# Design review of a nanobody against EutQ

The target was the ethanolamine utilization protein EutQ from Alphaproteobacteria.

Target sequence: MTSTEKTPPRVARFADLSFAPRFAYPEMCEVTEVAGLADRSELAGGFARFRAAEIPWQVRYDELILVLEGQFSVETPEGVLSAGPRDTIWLPAGTPVTYRAEDALVFYSLQPASWASAEGEA

Starting nanobody, numbered sequentially along the chain: QVQLVESGGGLVQAGGTLKLSCAASGSSFTIIIMAWYRQAPGKQRELVASIFELGYTRYADSVKGRFTISKDNAENTLYLRMNSLKPEDTAVYYCKANVLRGEDFYDYWGQGTQVTVSS

Here is the predicted structure of the unmutated complex.
């Protein structure tokens, strides 16, 4: 197997996933990536769990967020985007946000999967 | 690792003006957000103003129209110009930076600078 080949198709079983802290706020956000750069994929996706969260961020990638459980809000310069289960949120790269949720589970997909490769390298 | 050094605090009469500075130094980081927080005696630390990497700014309601946050990207320096100062603005003002290195996201805080507004 060459280092440039994508990993084979697979199922990620939610019950088997392990969440790990994300951002500087481990009590507020945990994530589990189900596919991404390690698969040689152009996109990345996974689940994020938010609890009593208020997380500032500037989006580094184009992102779609599907809400699965609870209520999820994104403060943006254009206003607050509020979403519940089965709603989706579109966030283009460069958007300044504050993520807010009392208790929410989302699926995210983002592109490019390699977004972090240049961050802080210089 | 990032170091933040605040300056510009001091004693000023009500109605006066101060300009705070926060110099960020270090290597191998991308600064995503810089912010000023303040903490008055007996109160919780509160956000005063923040500025995002691409220039979007946010202000606490109590300082809108009086304070202006800005940054100099070439010097990695954050500023807070405080006009029409009131005694209730008296606090230690802290610089905060949210930084990114690869996927790793970190918060750094300065040591703070005292601002005292006399009546």
């Amino acid at each position: 197997m060459t280092s440039t080949e994508k990993t084979p198709p697979r199922v990620a079983r939610f019950a088997d996933l392990s969440f790990a802290p994300r951002f500087a706020y481990p009590e507020m956000c945990e994530v589990t990536e189900v596919a991404g750069l390690a698969d040689r994929s152009e996109l990345a996706g996974g689940f994020a769990r938010f609890r009593a969260a208020e997380i500032p961020w500037q989006v580094r990638y184009d992102e779609l967020i599907l809400v699965l459980e609870g209520q999820f809000s994104v403060e943006t310069p254009e206003g607050v985007l509020s979403a519940g289960p089965r709603d989706t949120i579109w966030l283009p790269a460069g958007t300044p946000v504050t993520y807010r949720a009392e208790d929410a589970l989302v699926f995210y997909s983002l592109q490019p999967a390699s977004w972090a490769s240049a961050e802080g390298e210089a | 690792q990032v170091q933040l050094v605040e300056s510009g605090g001091g004693l000023v009469q009500a109605g006066g003006t101060l300009k705070l500075s926060c110099a960020a130094s270090g290597s191998s980081f991308t600064i995503i957000i810089m912010a000023w927080y303040r903490q008055a005696p007996g109160k919780q630390r509160e956000l005063v103003a923040s500025i995002f990497e691409l220039g979007y700014t946010r202000y606490a309601d109590s300082v809108k129209g009086r304070f202006t946050i800005s940054k100099d990207n070439a010097e990695n320096t954050l500023y807070l110009r405080m006009n029409s100062l009131k005694p209730e603005d008296t606090a230690v003002y802290y610089c905060k930076a949210n930084v990114l290195r690869g996927e790793d996201f970190y918060d750094y805080w300065g040591q703070g600078t005292q601002v005292t507004v006399s009546s």

All structures and outcomes described here were computed predictions, and none was verified by measurement.

## The loops around target Trp57 and Gln58

Step 1. The model suggested that changing binder Leu100 to Met left affinity lower than before. In CDR3, leucine had rested against target Trp57, Arg60, Trp115 and Glu119. Methionine lost Arg60, and binder Glu53 lost its hydrogen bond to target Gln58, although binder Ile32 and Phe52 gained packing. Branched leucine probably filled this site better than a flexible, linear chain. The starting design remained the running best.

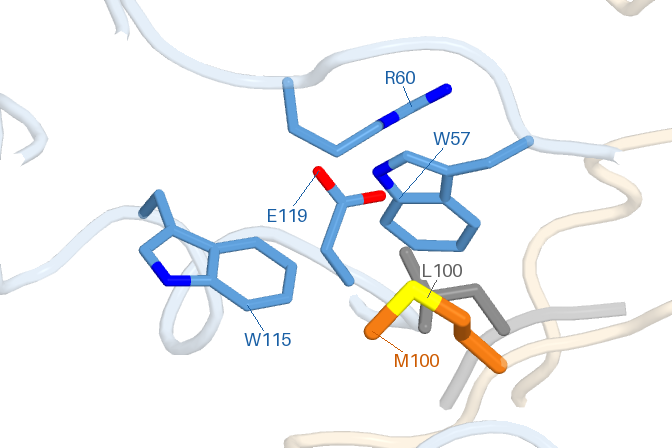
Leu100 to Met beside target Trp57, Arg60, Trp115 and Glu119, with the old side chain gray, the new one orange and target residues blue. Dashes in these pictures mark polar contacts in a single prediction; the description keeps to bonds found in a majority of the models.

Step 2. Ser28 to Asp with Phe52 to Val, versus the running best: much weaker predicted binding. Ser28 in CDR1 had only grazed target Gly120 and Glu121, while Phe52 in CDR2 had lain against target Pro96. The variant could not be placed reliably on EutQ. Aromatic rings stack well on proline, so losing the ring was a plausible cause, though this step did not separate the replacements.

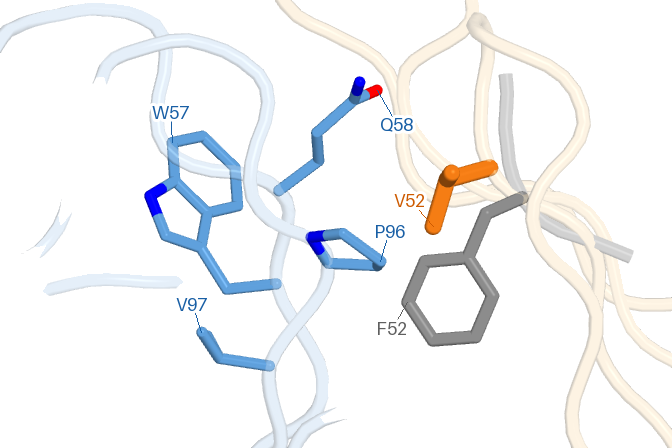
Phe52 to Val, with target Trp57, Gln58, Pro96 and Val97.

Step 3. Given Ile33 to Leu and Leu100 to Pro, the binder was expected to bind far worse. Ile33 in CDR1 had touched target Pro56 and Trp57, and Leu100 had shared that tryptophan. No dependable bound arrangement emerged. Proline restricts the backbone and offers less reach, while leucine branches differently from isoleucine, so either replacement could have spoiled the fit.

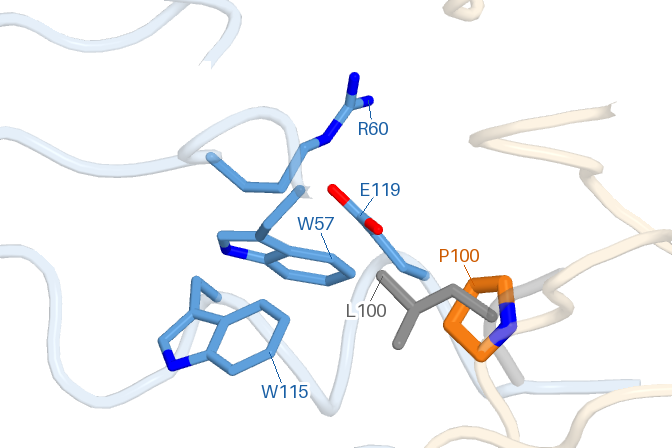
Leu100 to Pro, with target Trp57, Arg60, Trp115 and Glu119.

Step 4. Taken as a whole, the variant with Leu54 to Ser, Tyr56 to His and Glu103 to Asp was predicted to bind much less tightly. In CDR2, Ser54 kept the backbone hydrogen bond to target Gln58 and added another bond to it, but gave up leucine's packing on Gln58 and Gly94. His56 still met target Pro77 and Pro96.

In CDR3, the shorter Asp103 lost the backbone bond to target Arg22 and the packing on Trp115, and only brushed Ala116. Binder Asp107 also lost its bond to target Tyr25. The added polar contact apparently could not offset these losses.

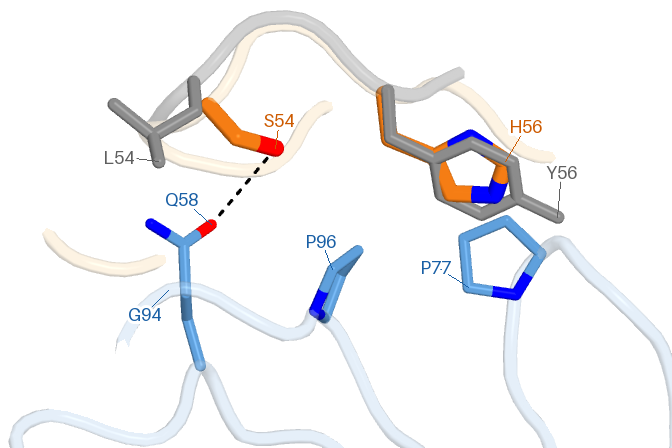
Leu54 to Ser and Tyr56 to His, with target Gln58, Pro77, Gly94 and Pro96.

Step 5. Here is what Glu53 to Trp, Leu54 to His and Gly102 to Trp did to the binder: they sharply lowered computed affinity. Glu53 had formed a salt bridge with target Arg60, Glu53 and Leu54 had hydrogen-bonded to target Gln58, and Gly102 had bonded backbone to backbone with target Glu119. The model found no convincing complex. Lost charge pairing and crowding by the larger rings were both possible causes.

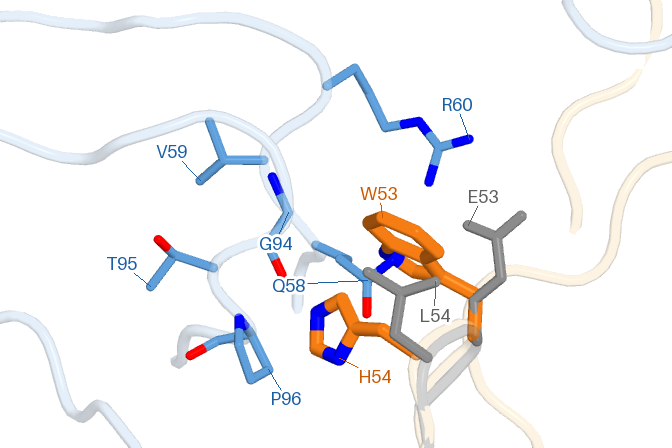
Leu54 to His and Glu53 to Trp, laid onto the earlier design's pose, near target Gln58, Arg60, Gly94 and Pro96.

## The target's C-terminal tail and the polar contacts of CDR2

Step 6. The binder received Gly102 to Pro and Tyr106 to Asp, both in CDR3, and the predicted outcome was a steep decline in binding. Proline, which has no backbone NH, lost the bond to target Glu119 and lay against Gly120. Asp106 skimmed target Ala24, where tyrosine had made no lasting contact. Despite gains elsewhere, binder Leu100 left target Trp57 and binder Glu103 left target Trp115 and Ala116, suggesting that the loop had shifted.

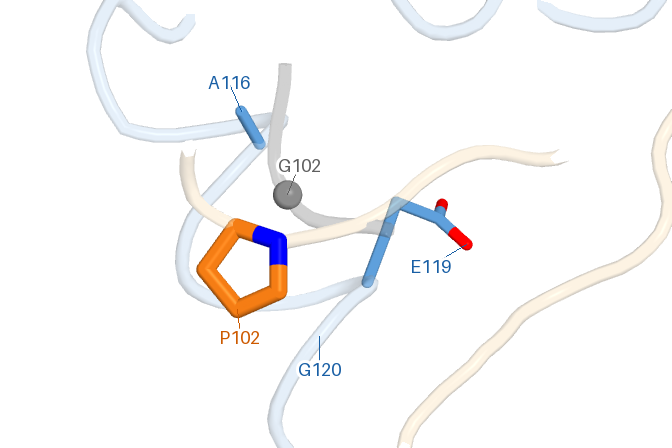
Gly102 to Pro, with target Ala116, Glu119 and Gly120.

Step 7. The model indicated that Ile33 to Tyr left the binder's affinity lower than before. Tyrosine kept target Pro56 but lost Trp57, which binder Ile32 and Phe52 picked up. Hydrogen bonds disappeared from binder Thr30, Glu53 and Gly102 to target Gly120, Gln58 and Glu119, respectively. In this background, accommodating the ring seemed to cost more than the new packing returned.

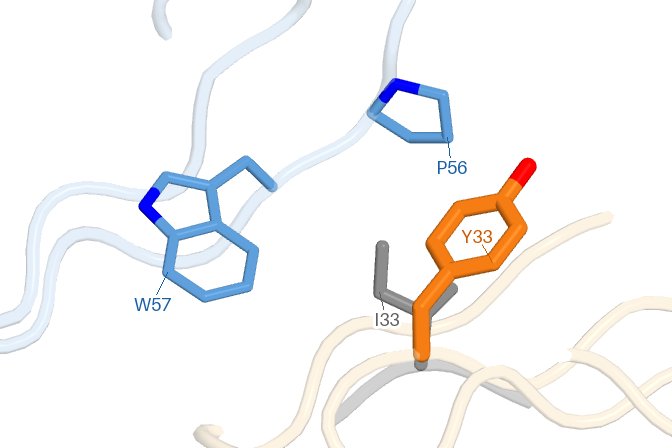
Ile33 to Tyr, with target Pro56 and Trp57.

Step 8. Ser28 to Leu, Glu53 to Gln and Asn98 to Asp, against the running best: far weaker in the prediction. No trustworthy pose was available to inspect. Neutral glutamine could not preserve the salt bridge to target Arg60, and aspartate put a charge where Asn98, in CDR3, had hydrogen-bonded to target Tyr25. Either might have mattered, as might the hydrophobic leucine at the interface edge.

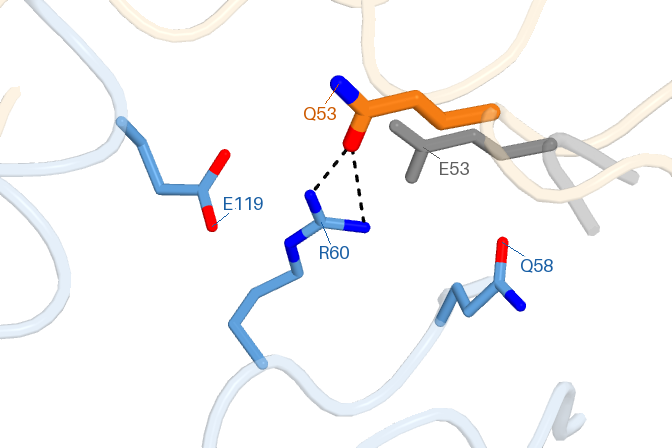
Glu53 to Gln, with target Gln58, Arg60 and Glu119.

Step 9. With Ser28 to Gly, Phe29 to Tyr and Arg58 to Trp, the binder was expected to bind much worse. Both CDR1 residues had made only glancing contact with the target's tail. Arg58 in CDR2 had formed a salt bridge with target Glu75 and a hydrogen bond with Thr98, despite lying near the like-charged target Arg100. Tryptophan could not supply that charge pairing, but the variant's placement was too uncertain to establish a cause.

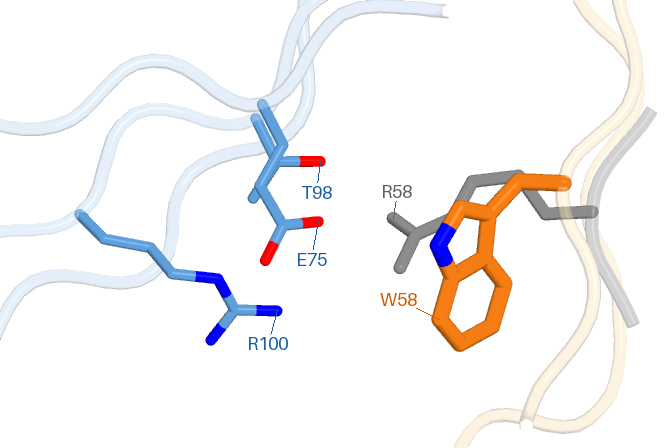
Arg58 to Trp, with target Glu75, Thr98 and Arg100.

## The aromatic surface of target Phe23, Tyr25 and Trp57

Step 10. The variant combining Glu103 to Pro and Asp107 to Glu was predicted to bind more tightly than the running best. Pro103 retained the backbone bond to target Arg22 and the packing on Ala116, though not on Trp115. Glu107 bonded to and lay against target Tyr25, as aspartate had. The contacts did not explain the gain; proline may have stiffened CDR3 in a useful shape, or glutamate may have reached more comfortably. Both replacements were carried forward.

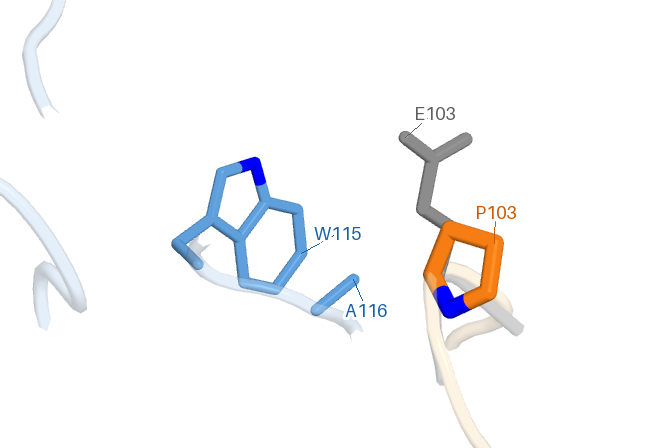
Glu103 to Pro, with target Trp115 and Ala116.

Step 11. What Arg101 to Phe and Phe105 to Leu did to this binder was lower its modelled affinity. Position 101 barely reached target Glu119 and Gly120 with either side chain. Leu105 kept target Phe23 and Trp57 but lost Tyr25, perhaps because it was too short to span the aromatic patch. Binder Thr30 also lost its bond to target Glu119, and binder Leu100 its contact with target Trp115.

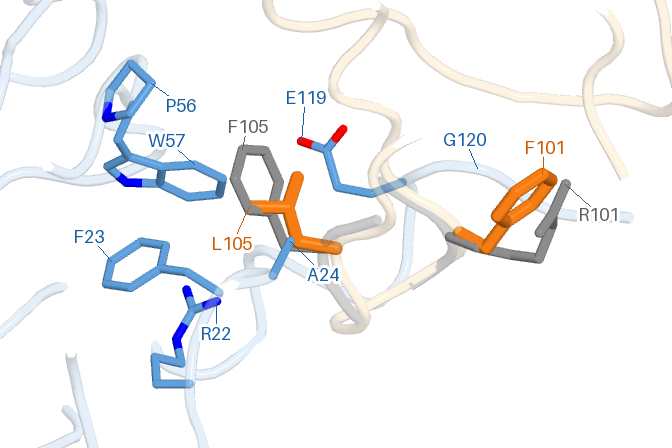
Phe105 to Leu and Arg101 to Phe, with target Phe23, Trp57, Glu119 and Gly120.

Step 12. Ile33 to Tyr was made again, now in the binder carrying Pro103 and Glu107, and the computed outcome was an improvement in binding. Tyrosine again kept target Pro56 and released Trp57. Binder Phe52 gained packing on target Pro56 and Val97, and binder Glu53 exchanged its hydrogen bond to target Gln58 for packing, while some contacts with the target's tail were lost.

Tyr33 joined the running best. The reversal from step 7 suggested that the altered CDR3 accommodated the ring better, although the contacts did not show clearly how.

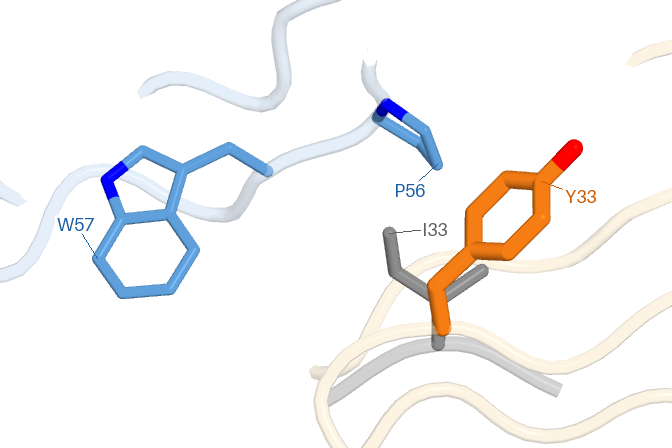
Ile33 to Tyr, beside target Pro56 and Trp57.

Step 13. The model suggested that Phe52 to Val left the binder's affinity far lower than before. By now the ring lay among target Pro56, Trp57, Pro96 and Val97, and without it no reliable complex formed. Unlike step 2, this step isolated the replacement. Valine, though hydrophobic, was probably too small to bridge these target strands.

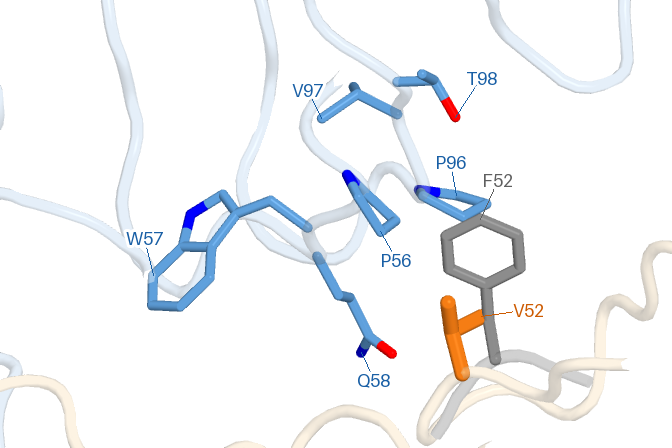
Phe52 to Val, with target Pro56, Trp57, Pro96 and Val97.

Step 14. Arg58 to Lys, Val99 to Thr and Phe105 to Met, versus the running best: stronger predicted binding. Lys58 preserved the salt bridge to target Glu75, and position 99 had no persistent target contact before or after. Met105 held target Phe23, Ala24 and Trp57 and added Tyr25, which phenylalanine had not engaged in this background. Binder Pro103 gained target Trp115, while binder Ile32 lost target Gln58.

Flexible methionine may have followed the aromatic surface more closely, but no replacement could be credited alone. All three were carried forward.

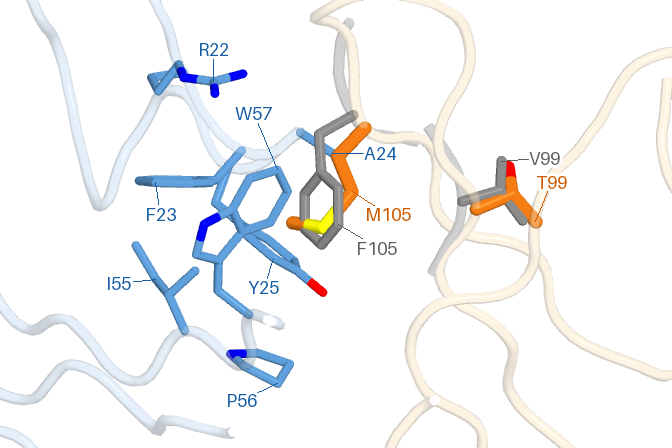
Phe105 to Met and Val99 to Thr, with target Phe23, Ala24, Tyr25 and Trp57.

## The rim along the target's tail and the site beside target Tyr25

Step 15. Given Ser28 to His, the binder was expected to bind about as well as before. Serine had no stable contact in this design, and histidine only brushed target Gly120 and Ala122. The position seemed too peripheral for this replacement to matter, and the running best kept Ser28.

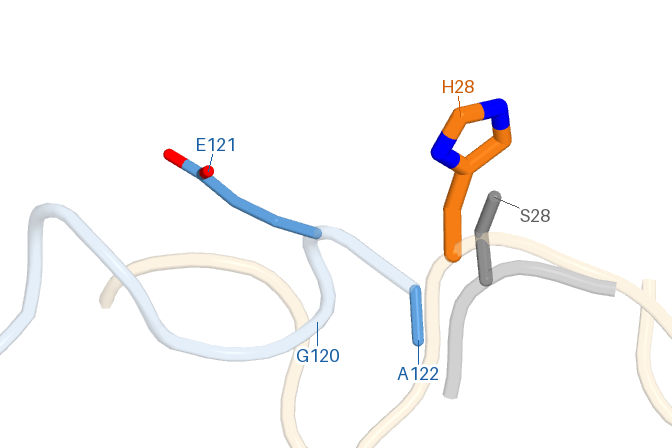
Ser28 to His, with target Gly120, Glu121 and Ala122.

Step 16. Taken together, Phe29 to Leu, Gly102 to Met and Glu107 to Asp gave a variant predicted to bind far less tightly. Position 29 stayed out of steady contact, and Asp107 kept the interactions with target Tyr25. Met102 pressed against target Trp115, Ala116 and Glu119, which glycine had merely grazed. However, binder Glu53 lost its backbone bond and packing with target Gln58, and binder Leu54 left target Gly94. Added bulk in CDR3 may have displaced CDR2, though that was not isolated.

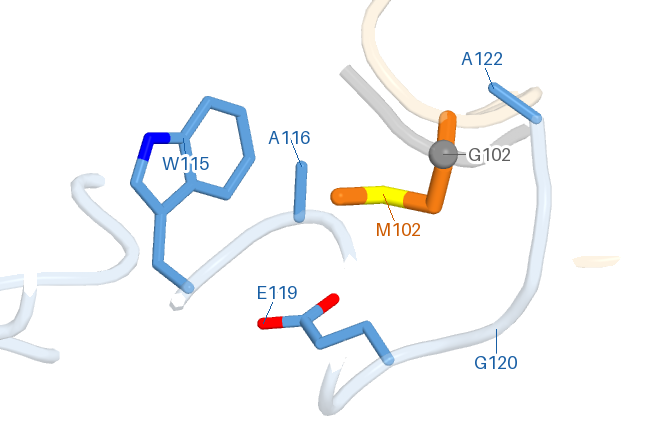
Gly102 to Met, with target Trp115, Ala116 and Glu119.

Step 17. The effect of Lys58 to Thr and Gly102 to Trp on this binder was to lower computed affinity. Short, neutral threonine lost the salt bridge to target Glu75. Trp102 settled against target Ala116 and Glu121, but its neighbour Pro103 came away from target Trp115 and Ala116. The large ring appeared to displace existing packing, and either replacement could have explained the decline.

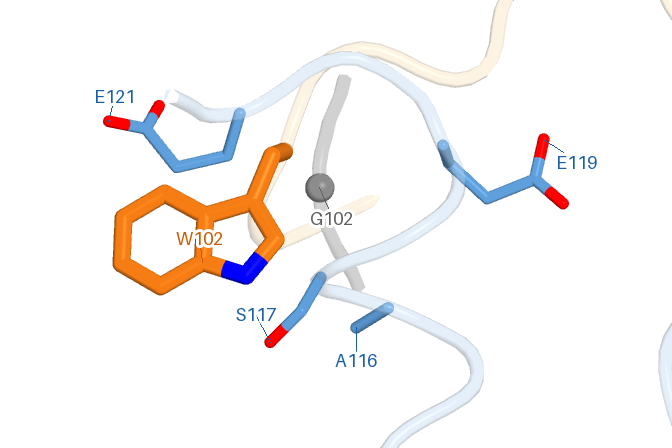
Gly102 to Trp, with target Ala116, Ser117, Glu119 and Glu121.

Step 18. The binder's Asn98 was changed to Trp, and the predicted outcome was a large decline in binding. Tryptophan packed against target Phe23, Tyr25, Ile55 and Pro56, but asparagine's hydrogen bond to Tyr25 vanished, as did binder Met105's contact with that ring. A small polar partner apparently suited this site better than extra hydrophobic surface.

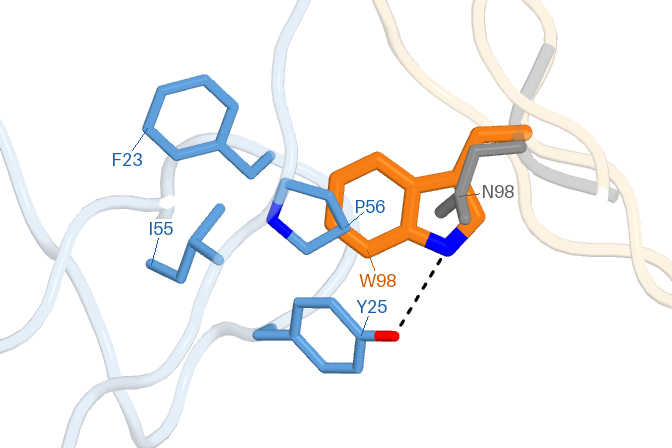
Asn98 to Trp, with target Phe23, Tyr25, Ile55 and Pro56.

## The whole interface

The overall best was the design from step 14, carrying Ile33 to Tyr, Arg58 to Lys, Val99 to Thr, Glu103 to Pro, Phe105 to Met and Asp107 to Glu. It was predicted to bind far better than the start, with a confidently modelled interface.

Final sequence: QVQLVESGGGLVQAGGTLKLSCAASGSSFTIIYMAWYRQAPGKQRELVASIFELGYTKYADSVKGRFTISKDNAENTLYLRMNSLKPEDTAVYYCKANTLRGPDMYEYWGQGTQVTVSS

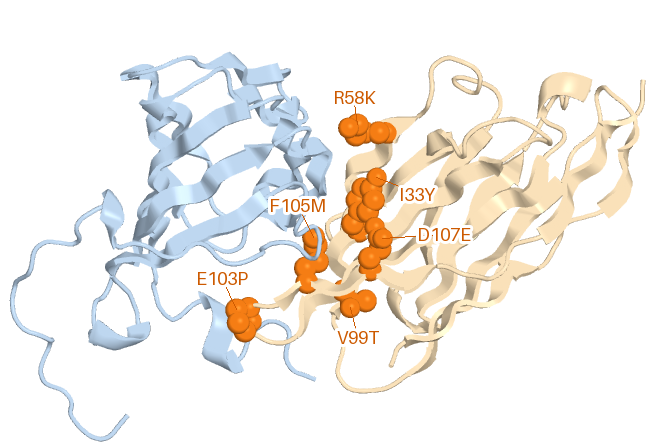
The whole final complex, with the target pale blue, the binder pale orange and side chains that differ from the start as orange spheres.

The predictions favored a hydrophobic centre around target Pro56 and Trp57, with an aromatic ring at binder position 52 and leucine at 100, each supported by a single replacement. Binder Ile32 and Tyr33 joined this centre, although tyrosine helped only once Pro103 and Glu107 were present. In CDR2, the favored designs kept an acid at 53 for target Arg60, a base at 58 for target Glu75, and Leu54 and Tyr56 for packing around target Gly94 and Pro96.

In CDR3, the predictions favored hydrogen-bond partners for target Tyr25, supplied by binder Lys96, Asn98 and Glu107. Binder Met105 covered the adjacent aromatic surface, and Pro103 linked target Arg22 with Trp115 and Ala116. The choices at 103, 105 and 107 were supported only in combinations.

The predictions argued against shrinking binder Phe52 or putting a bulky ring at 98. Every variant that replaced Gly102 or removed the charge at 53 or 58 also fared worse, though always alongside other replacements. New contacts were a poor guide to predicted affinity when they came at the expense of established ones.